Side-chain recognition between a helical minibinder and a DUF6438 protein

The starting design was a 65-residue minibinder that laid two helices against loops of its target, a DUF6438 domain-containing protein from Bacteroidota. All structures and outcomes described here were computed, and none was measured.

Target sequence: MKALIILCGTLIFAACHSKKNINQTDVSTENIFFTIERTPCYGTCENYKLIIYTNGYCIYEGKNFVEKIGKYESVMDAGKIELIEKKATEINYFSLENSYNHPGITDIPATITELNVNGKNKKIENRYQAPQELKEFELFVEGIMNELPWKKCKE

Starting binder: QDEFKKLFYKYYPEFLIENGPELYELFIKEHPEILEKEGSPEFRRYRRRYYFRYFREYFLKKLNQ

The two are predicted to dock like this:
Amino acid sequence: MKALIILCGTLIFAACHSKKNINQTDVSTENIFFTIERTPCYGTCENYKLIIYTNGYCIYEGKNFVEKIGKYESVMDAGKIELIEKKATEINYFSLENSYNHPGITDIPATITELNVNGKNKKIENRYQAPQELKEFELFVEGIMNELPWKKCKE
Amino acid sequence: QDEFKKLFYKYYPEFLIENGPELYELFIKEHPEILEKEGSPEFRRYRRRYYFRYFREYFLKKLNQ
């Protein structure tokens, strides 16, 4: 029964997408500009996901070993979205590999990014030996994320 | 106890980065039959157990520095 209550809270995730609140955004996947996710590890690794929609609406979900646990919303201004797009262009994001992994590297987290720009989509899984500029891009976006005014989503 | 786990989780990722690729080759050489289960929880448990055999010595060296 407690799992059912948690699942109902998960279904109320749509409340963070209220059409009338701080944004009137279409939160379907076709309107996603960028996502970044830090996956679990065998240890105390930060585990979260950020979604940035094309109109600047943001959803953050802190899953484990992060200061903010649960779902939060914010709005990213167009200038910050432009900076992310510019940085992605500078590192030639769309020309990178789809995956930086090795079968012998397990139990450490991956950083998974996905970018949608000008009708192009690219998803990159970075666990091992990605170019340094990809890591710098990931940290750049996290820096912007950490400066946003986050508001906990209603249950 | 908690200090031991804290240090374990600090050093295990470093160990994996430094040694994982070579240990994987050895693991598959010694246990080629496990490749039938690649991607499964069973495969991951056996690989992790294999890696822990080598991590113990690595970890003791780190504790003595």

On the binder's first helix, Phe8, Tyr9 and Tyr12 gathered around target Tyr42, while Ile17, Pro21 and Tyr24 lay along the target's loop from His102 to Ile108. From the second helix, Arg47 and Tyr51 hydrogen-bonded to that loop's backbone, and Arg48 formed a salt bridge with target Asp107. Each mutant was made from, and compared with, the reference, meaning the best design so far. Mutations always refer to the binder.

The first mutant, p.Glu22Asp + p.His31Asn + p.Glu36Pro + p.Tyr50Phe, changed residues in both helices and the connecting loop, none in steady contact with the target. The modelled complex seemed more tightly bound, and this became the reference. The new residues also stayed clear, but binder Leu16 gained packing on target Asp107, Tyr24 on target His102, and Arg47 a hydrogen bond to target Thr106. The effect was presumably indirect.

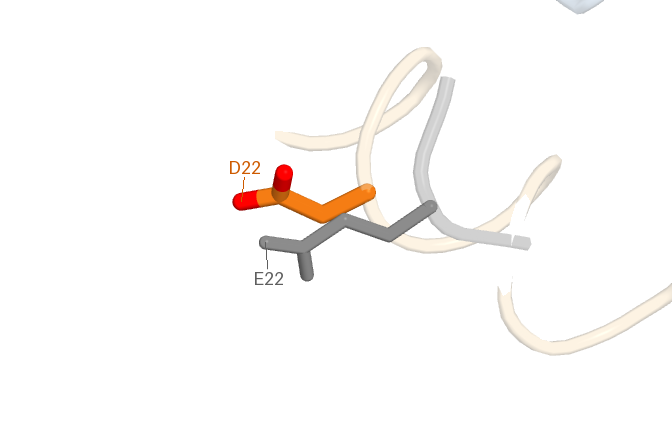
The site of p.Glu22Asp, with no target residue near enough to draw; close-ups show old side chains in gray, new ones in orange and target residues in blue. Throughout, dashed lines are the polar contacts of just the one model drawn; the description keeps to bonds found in a majority of the models.

In p.Pro13His + p.Pro21Val, the first helix lost one proline that grazed target Ile108 and another that rested on target His102, Ile105 and Tyr128. This mutant was predicted to bind more tightly, and both mutations were carried forward. Val21 kept the proline's partners, while His13 packed on target Cys41 and Ile108 and hydrogen-bonded to the backbone of Tyr42. Binder Tyr12 also gained packing on target Asp107. Bridging two target loops may have helped, as may removing helix-straining prolines.

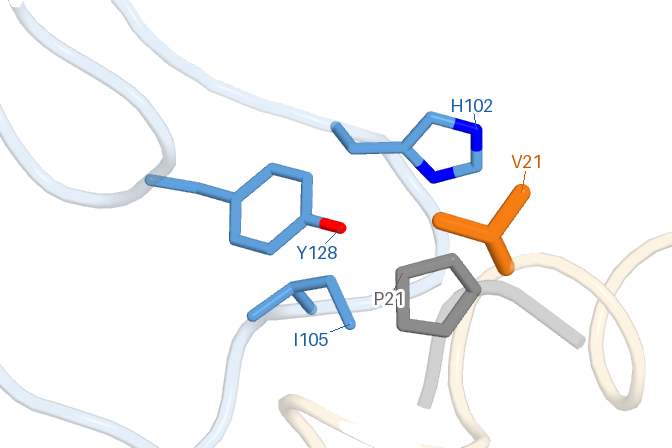
The p.Pro21Val site with target His102, Ile105 and Tyr128.

Next came p.Tyr12Met + p.Val21Gln + p.Glu38Arg + p.Tyr51Gln. Tyr12 had packed on target Tyr42 and hydrogen-bonded to Asp107, Val21 had covered the target's Ile105 patch, loop residue Glu38 had brushed target Pro103, and Tyr51 had bonded to the backbone of target Gly104. Predicted affinity fell sharply, and no reliable binding arrangement emerged. Losing both tyrosine hydroxyls was one plausible cause.

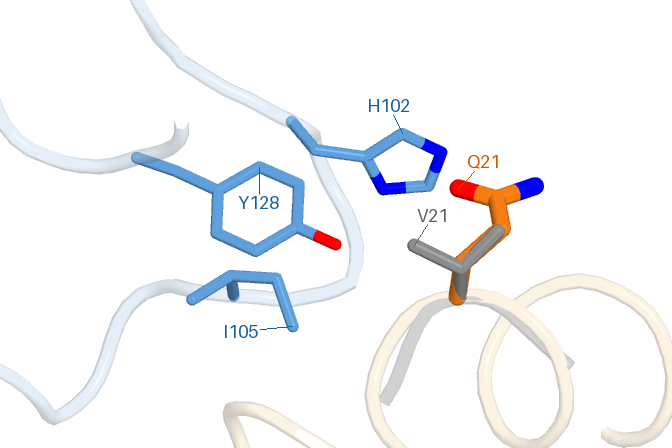
The p.Val21Gln site, overlaid on the earlier design's pose, with target His102, Ile105 and Tyr128.

The mutant p.Tyr12Trp + p.His13Gln + p.Tyr24Lys + p.Arg47Pro replaced both residues linking the target's Tyr42 loop to Asp107 and Ile108, and two that met target Pro103. The computed complex seemed far more loosely bound, and its geometry was uncertain. Proline cannot supply arginine's hydrogen bonds and may have distorted the second helix, though the other mutations could have mattered equally.

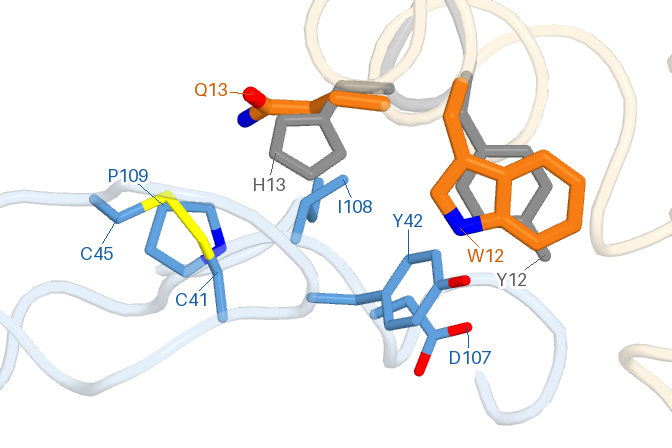
The p.His13Gln and p.Tyr12Trp sites, overlaid on the earlier pose, with target Cys41, Tyr42, Asp107 and Ile108.

With p.Tyr12Lys + p.Leu16Phe, the changes fell on neighboring helical turns, both touching target Asp107, with Leu16 also against target Ile108. Binding was predicted to be much weaker, and the binder could not be placed with confidence. A positive charge near the aspartate apparently did not make up for the lost ring, or phenylalanine crowded the site.

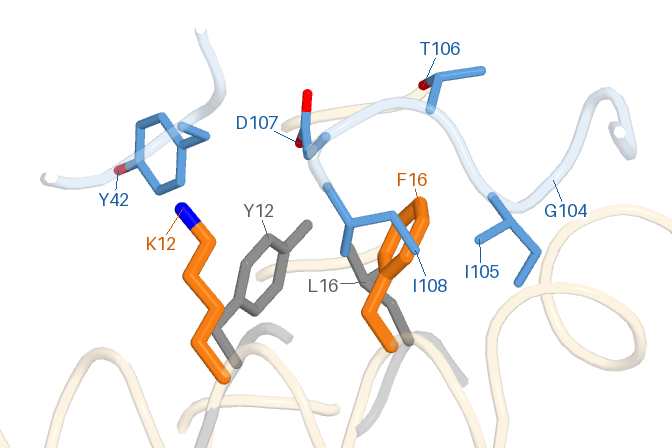
The p.Leu16Phe and p.Tyr12Lys sites, overlaid on the earlier pose, with target Tyr42, Asp107 and Ile108.

The combination p.Phe8Trp + p.Tyr9Leu + p.Leu16Met + p.Glu38Asp altered Tyr9, which lay across target Tyr42, Gly43 and Thr44, together with Leu16 and the by now marginal contacts Phe8 and Glu38. It brought a large loss of predicted affinity and no dependable pose. Each exchange kept the broad chemical class, suggesting that shape mattered beyond hydrophobicity or charge.

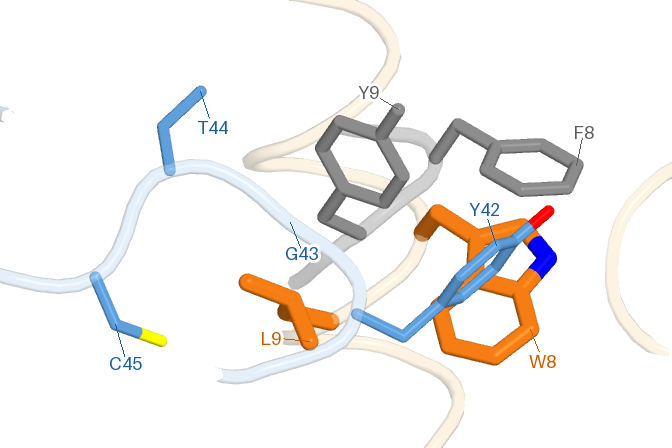
The p.Tyr9Leu and p.Phe8Trp sites, overlaid on the earlier pose, with target Tyr42, Gly43 and Thr44.

In p.Tyr9Met + p.Leu16Asn, the binder gave up the ring over target Gly43 and the leucine against target Ile108. The modelled complex seemed much looser, with no settled orientation. Methionine lacks a flat face to lay over glycine, and polar asparagine is a poor partner for isoleucine; either could have contributed.

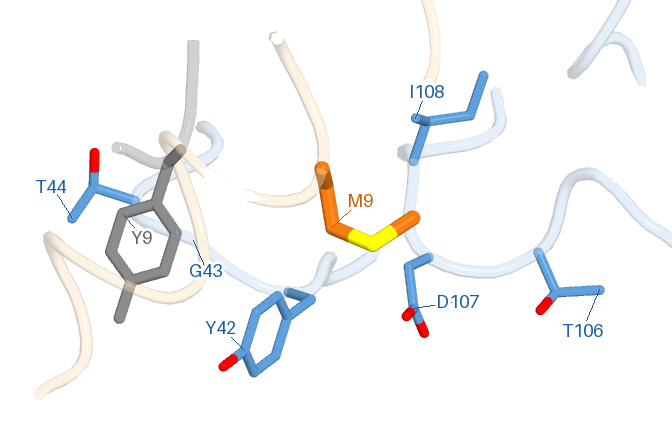
The p.Tyr9Met site, overlaid on the earlier pose, with target Tyr42, Gly43 and Thr44.

The pair p.His13Lys + p.Ile17Ser replaced two residues packed on target Ile108, the histidine also bonding to the backbone of target Tyr42. This mutant was predicted to bind far more loosely. Lys13 only grazed target Cys45 and Ile108, without the hydrogen bond, and Ser17 only grazed target Ile108 and Tyr128. A flexible charged chain and a small polar one probably covered the isoleucine poorly.

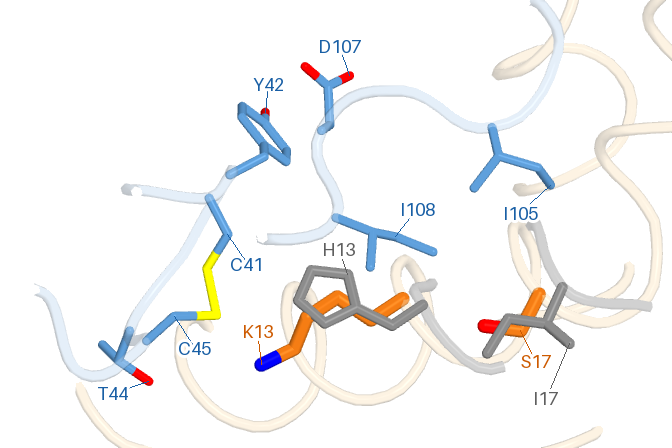
The p.His13Lys and p.Ile17Ser sites with target Cys41, Tyr42, Cys45 and Ile108.

The mutant p.Tyr9Trp + p.His13Phe + p.Leu16Asn + p.Arg47Leu changed three first-helix contacts, spanning target Tyr42 to Ile108, and the arginine bonded to target Pro103 and Thr106. Predicted affinity dropped steeply, leaving no trustworthy pose. Neither phenylalanine nor leucine has a side chain that can hydrogen-bond, which may explain part of the loss.

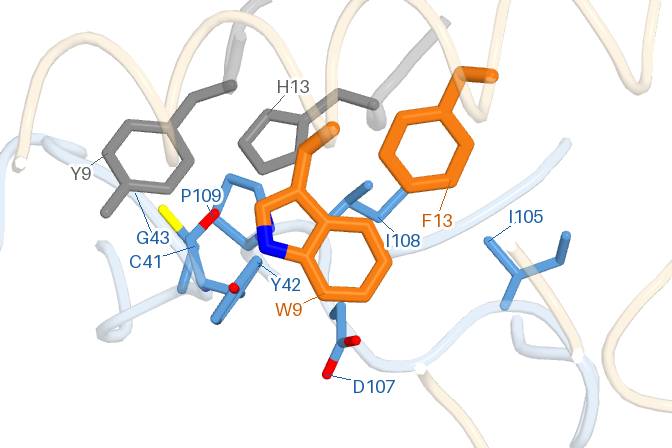
The p.His13Phe and p.Tyr9Trp sites, overlaid on the earlier pose, with target Cys41, Tyr42, Gly43 and Ile108.

In p.His13Tyr + p.Leu16Ala + p.Arg47Glu + p.Arg48Phe, two contacts with target Ile108 changed along with both interface arginines, of which Arg48 had packed on target Tyr42 and paired with Asp107. The complex seemed far less tightly bound in the prediction, and its arrangement was unresolved. Trading two positive charges for a negative one near an aspartate was probably unfavorable.

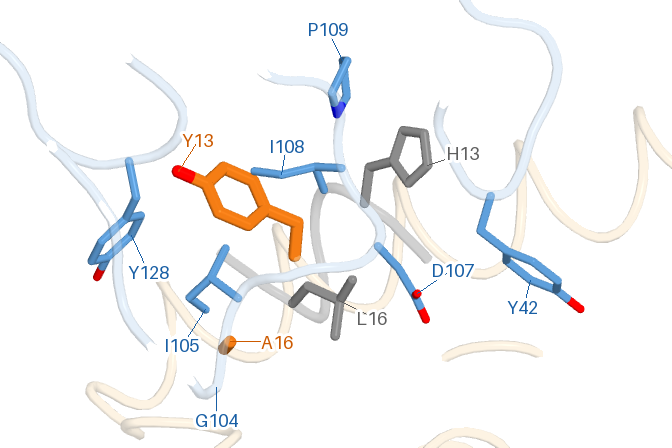
The p.His13Tyr and p.Leu16Ala sites, overlaid on the earlier pose, with target Tyr42, Asp107 and Ile108.

The same arginines changed in p.Tyr9Glu + p.Leu16Ala + p.Arg47Ser + p.Arg48Gly, together with the tyrosine on target Gly43 and the leucine on target Ile108. Binding was predicted to be weaker. Glu9 still packed on target Gly43 and hydrogen-bonded to Thr44, but Ala16 scarcely reached the target, Ser47 and Gly48 made no lasting contact, and binder Phe52 left target Tyr42. The contacts did not explain why so much trimming cost less than some milder changes.

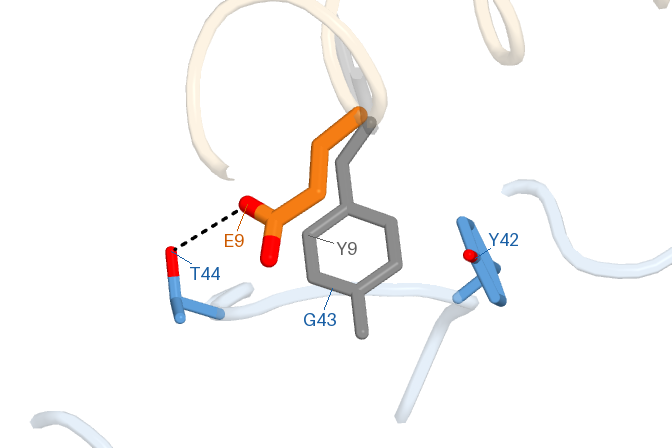
The p.Tyr9Glu site with target Tyr42, Gly43 and Thr44.

The mutant p.Phe8Leu + p.Tyr12Arg removed two rings near target Tyr42, the first barely in contact and the second also bonded to target Asp107. The predicted loss of affinity was large, and no convincing pose was found. Like lysine earlier, arginine offered charge in place of an aromatic ring, hinting that charge alone did not suit position 12.

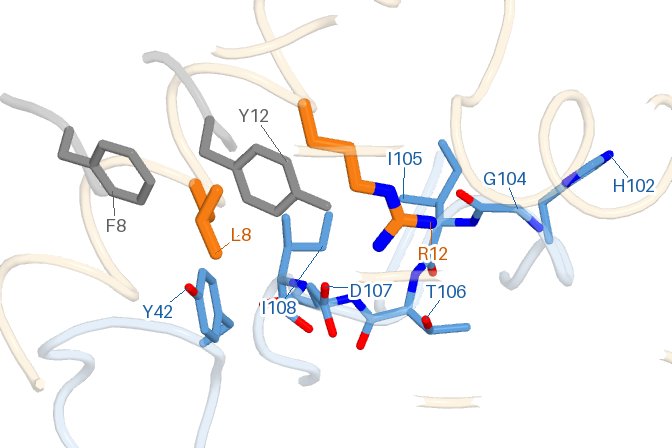
The p.Tyr12Arg and p.Phe8Leu sites, overlaid on the earlier pose, with target Tyr42 and Asp107.

In p.Phe8Met + p.Ile17Phe + p.Glu38Leu + p.Phe52Tyr, the firm contacts at stake were Ile17 on target Ile108 and Phe52 on target Tyr42; the other two were glancing. The computed complex seemed much more loosely bound. Phe17 reached target Tyr128 as well as Ile108, and Met8 remained marginal, but Leu38 and Tyr52 made no steady contact. Binder Tyr12 lost its packing on target Asp107, and Arg48 its packing on target Tyr42. The added bulk may have shifted the helices.

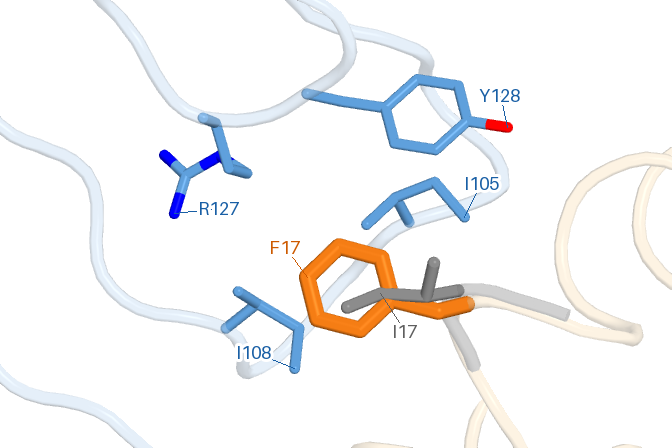
The p.Ile17Phe site with target Ile105, Ile108 and Tyr128.

The pair p.Leu16Trp + p.Arg48Asn changed the leucine resting on target Asp107 and Ile108 and the arginine paired with that aspartate. It was predicted to bind far more weakly, in no well-defined position. Tryptophan may have been too large, and asparagine could not form the salt bridge.

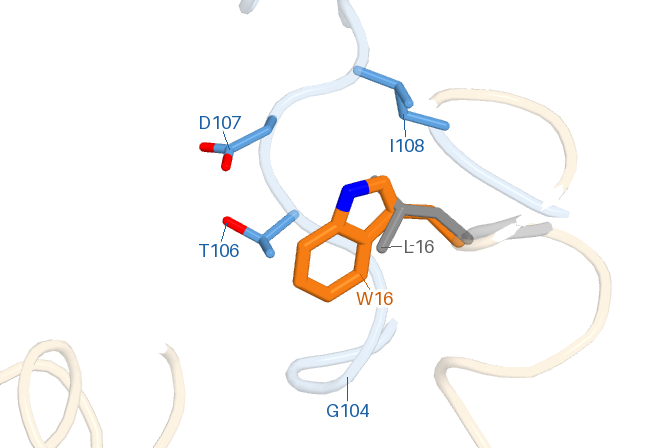
The p.Leu16Trp site with target Gly104, Thr106, Asp107 and Ile108.

The mutant p.Tyr24Trp + p.Arg47His + p.Arg48Val + p.Phe52Val altered the ring over target His102, Pro103 and Gly104, both interface arginines, and the phenylalanine on target Tyr42. Predicted affinity was greatly reduced, and the placement was unreliable. The shorter side chains on the second helix probably could not reach their former partners.

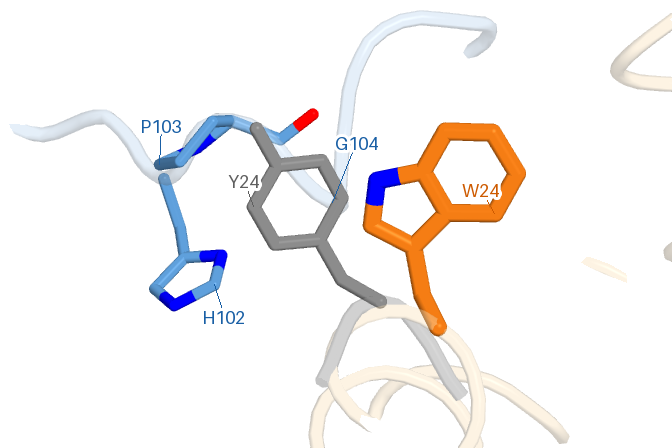
The p.Tyr24Trp site, overlaid on the earlier pose, with target His102, Pro103 and Gly104.

With p.Phe8Tyr + p.Tyr12His, one ring replaced another at both the marginal and the close contact with target Tyr42. The modelled complex seemed far looser. Tyr8 now packed on target Tyr42, and His12 touched target Tyr42 and Asp107 but made no hydrogen bond. Binder Arg47 lost its bond to target Thr106, and Arg48 both its salt bridge and its packing. The Tyr12 hydroxyl may have helped organize this polar network.

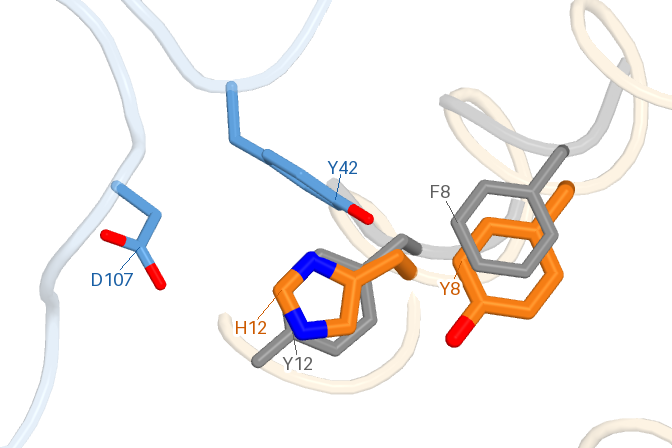
The p.Tyr12His and p.Phe8Tyr sites with target Tyr42 and Asp107.

In p.Phe4Leu + p.Ile17Leu, the first helix changed at a residue with no steady target contact and at one packed on target Ile108. The mutant was predicted to bind more tightly and became the reference. Leu4 remained clear, Leu17 kept the Ile108 contact, and binder Tyr51 gained packing on target Gly104. Leucine favors helices more than isoleucine does and may have seated better, although the two mutations were not separated.

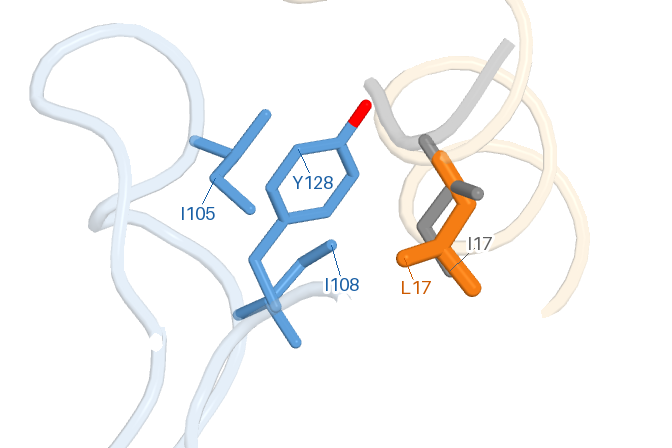
The p.Ile17Leu site with target Ile105, Ile108 and Tyr128.

The mutant p.Glu38Asp + p.Arg44Lys + p.Arg47Glu + p.Arg48Ile changed light contacts with target Pro103 and Thr106, and the two arginines that now both formed salt bridges with target Asp107. Predicted affinity fell heavily. Lys44 bonded to target Thr106 and paired with Asp107, but Glu47 and Ile48 hardly touched the target, and Asp38 lost contact. Binder Tyr9, Tyr51 and Phe52 lost packing on target Thr44, Gly104 and Tyr42, respectively. The new salt bridge apparently could not replace the arginines' combined bonding and packing.

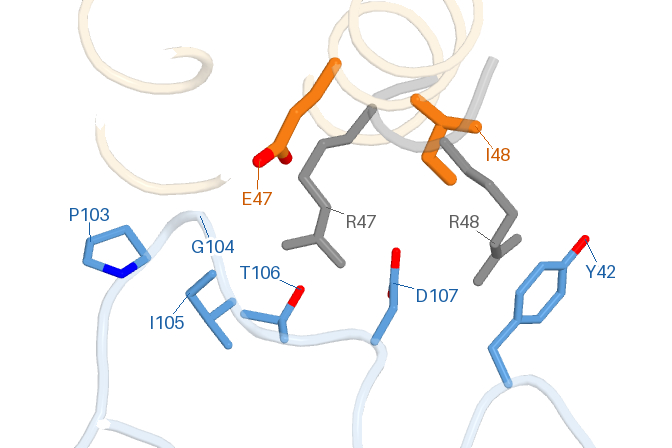
The p.Arg47Glu and p.Arg48Ile sites with target Tyr42, Pro103, Thr106 and Asp107.

The best design was therefore p.Phe4Leu + p.Pro13His + p.Ile17Leu + p.Pro21Val + p.Glu22Asp + p.His31Asn + p.Glu36Pro + p.Tyr50Phe. It had a confidently modelled interface and was predicted to bind far more tightly than the starting design.

Final binder: QDELKKLFYKYYHEFLLENGVDLYELFIKENPEILPKEGSPEFRRYRRRFYFRYFREYFLKKLNQ

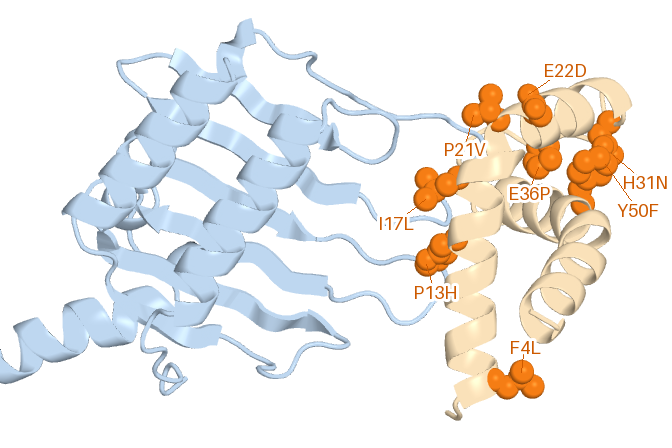
The whole final complex, with the target pale blue, the binder pale orange and side chains that differ from the start as orange spheres.

The predictions favored a binder that gripped both the target's Tyr42 loop and its His102 to Ile108 loop. Around target Tyr42, they favored aromatic rings at binder positions 9, 12 and 52, with tyrosine at 12 also bonding to target Asp107 and histidine at 13 reaching the Tyr42 backbone. Target Ile108 was best served by leucines at 16 and 17, and target His102 and Tyr128 by valine at 21. Tyrosines at 24 and 51 suited the stretch around target Gly104, while arginines at 47 and 48 paired with target Asp107, the former also bonding to Pro103 and Thr106.

The predictions disfavored designs that replaced Tyr12, removed the interface arginines, or put bulky aromatic, very small or polar side chains at 16 and 17. Because mutations always came in groups, these preferences remained inferences about individual positions.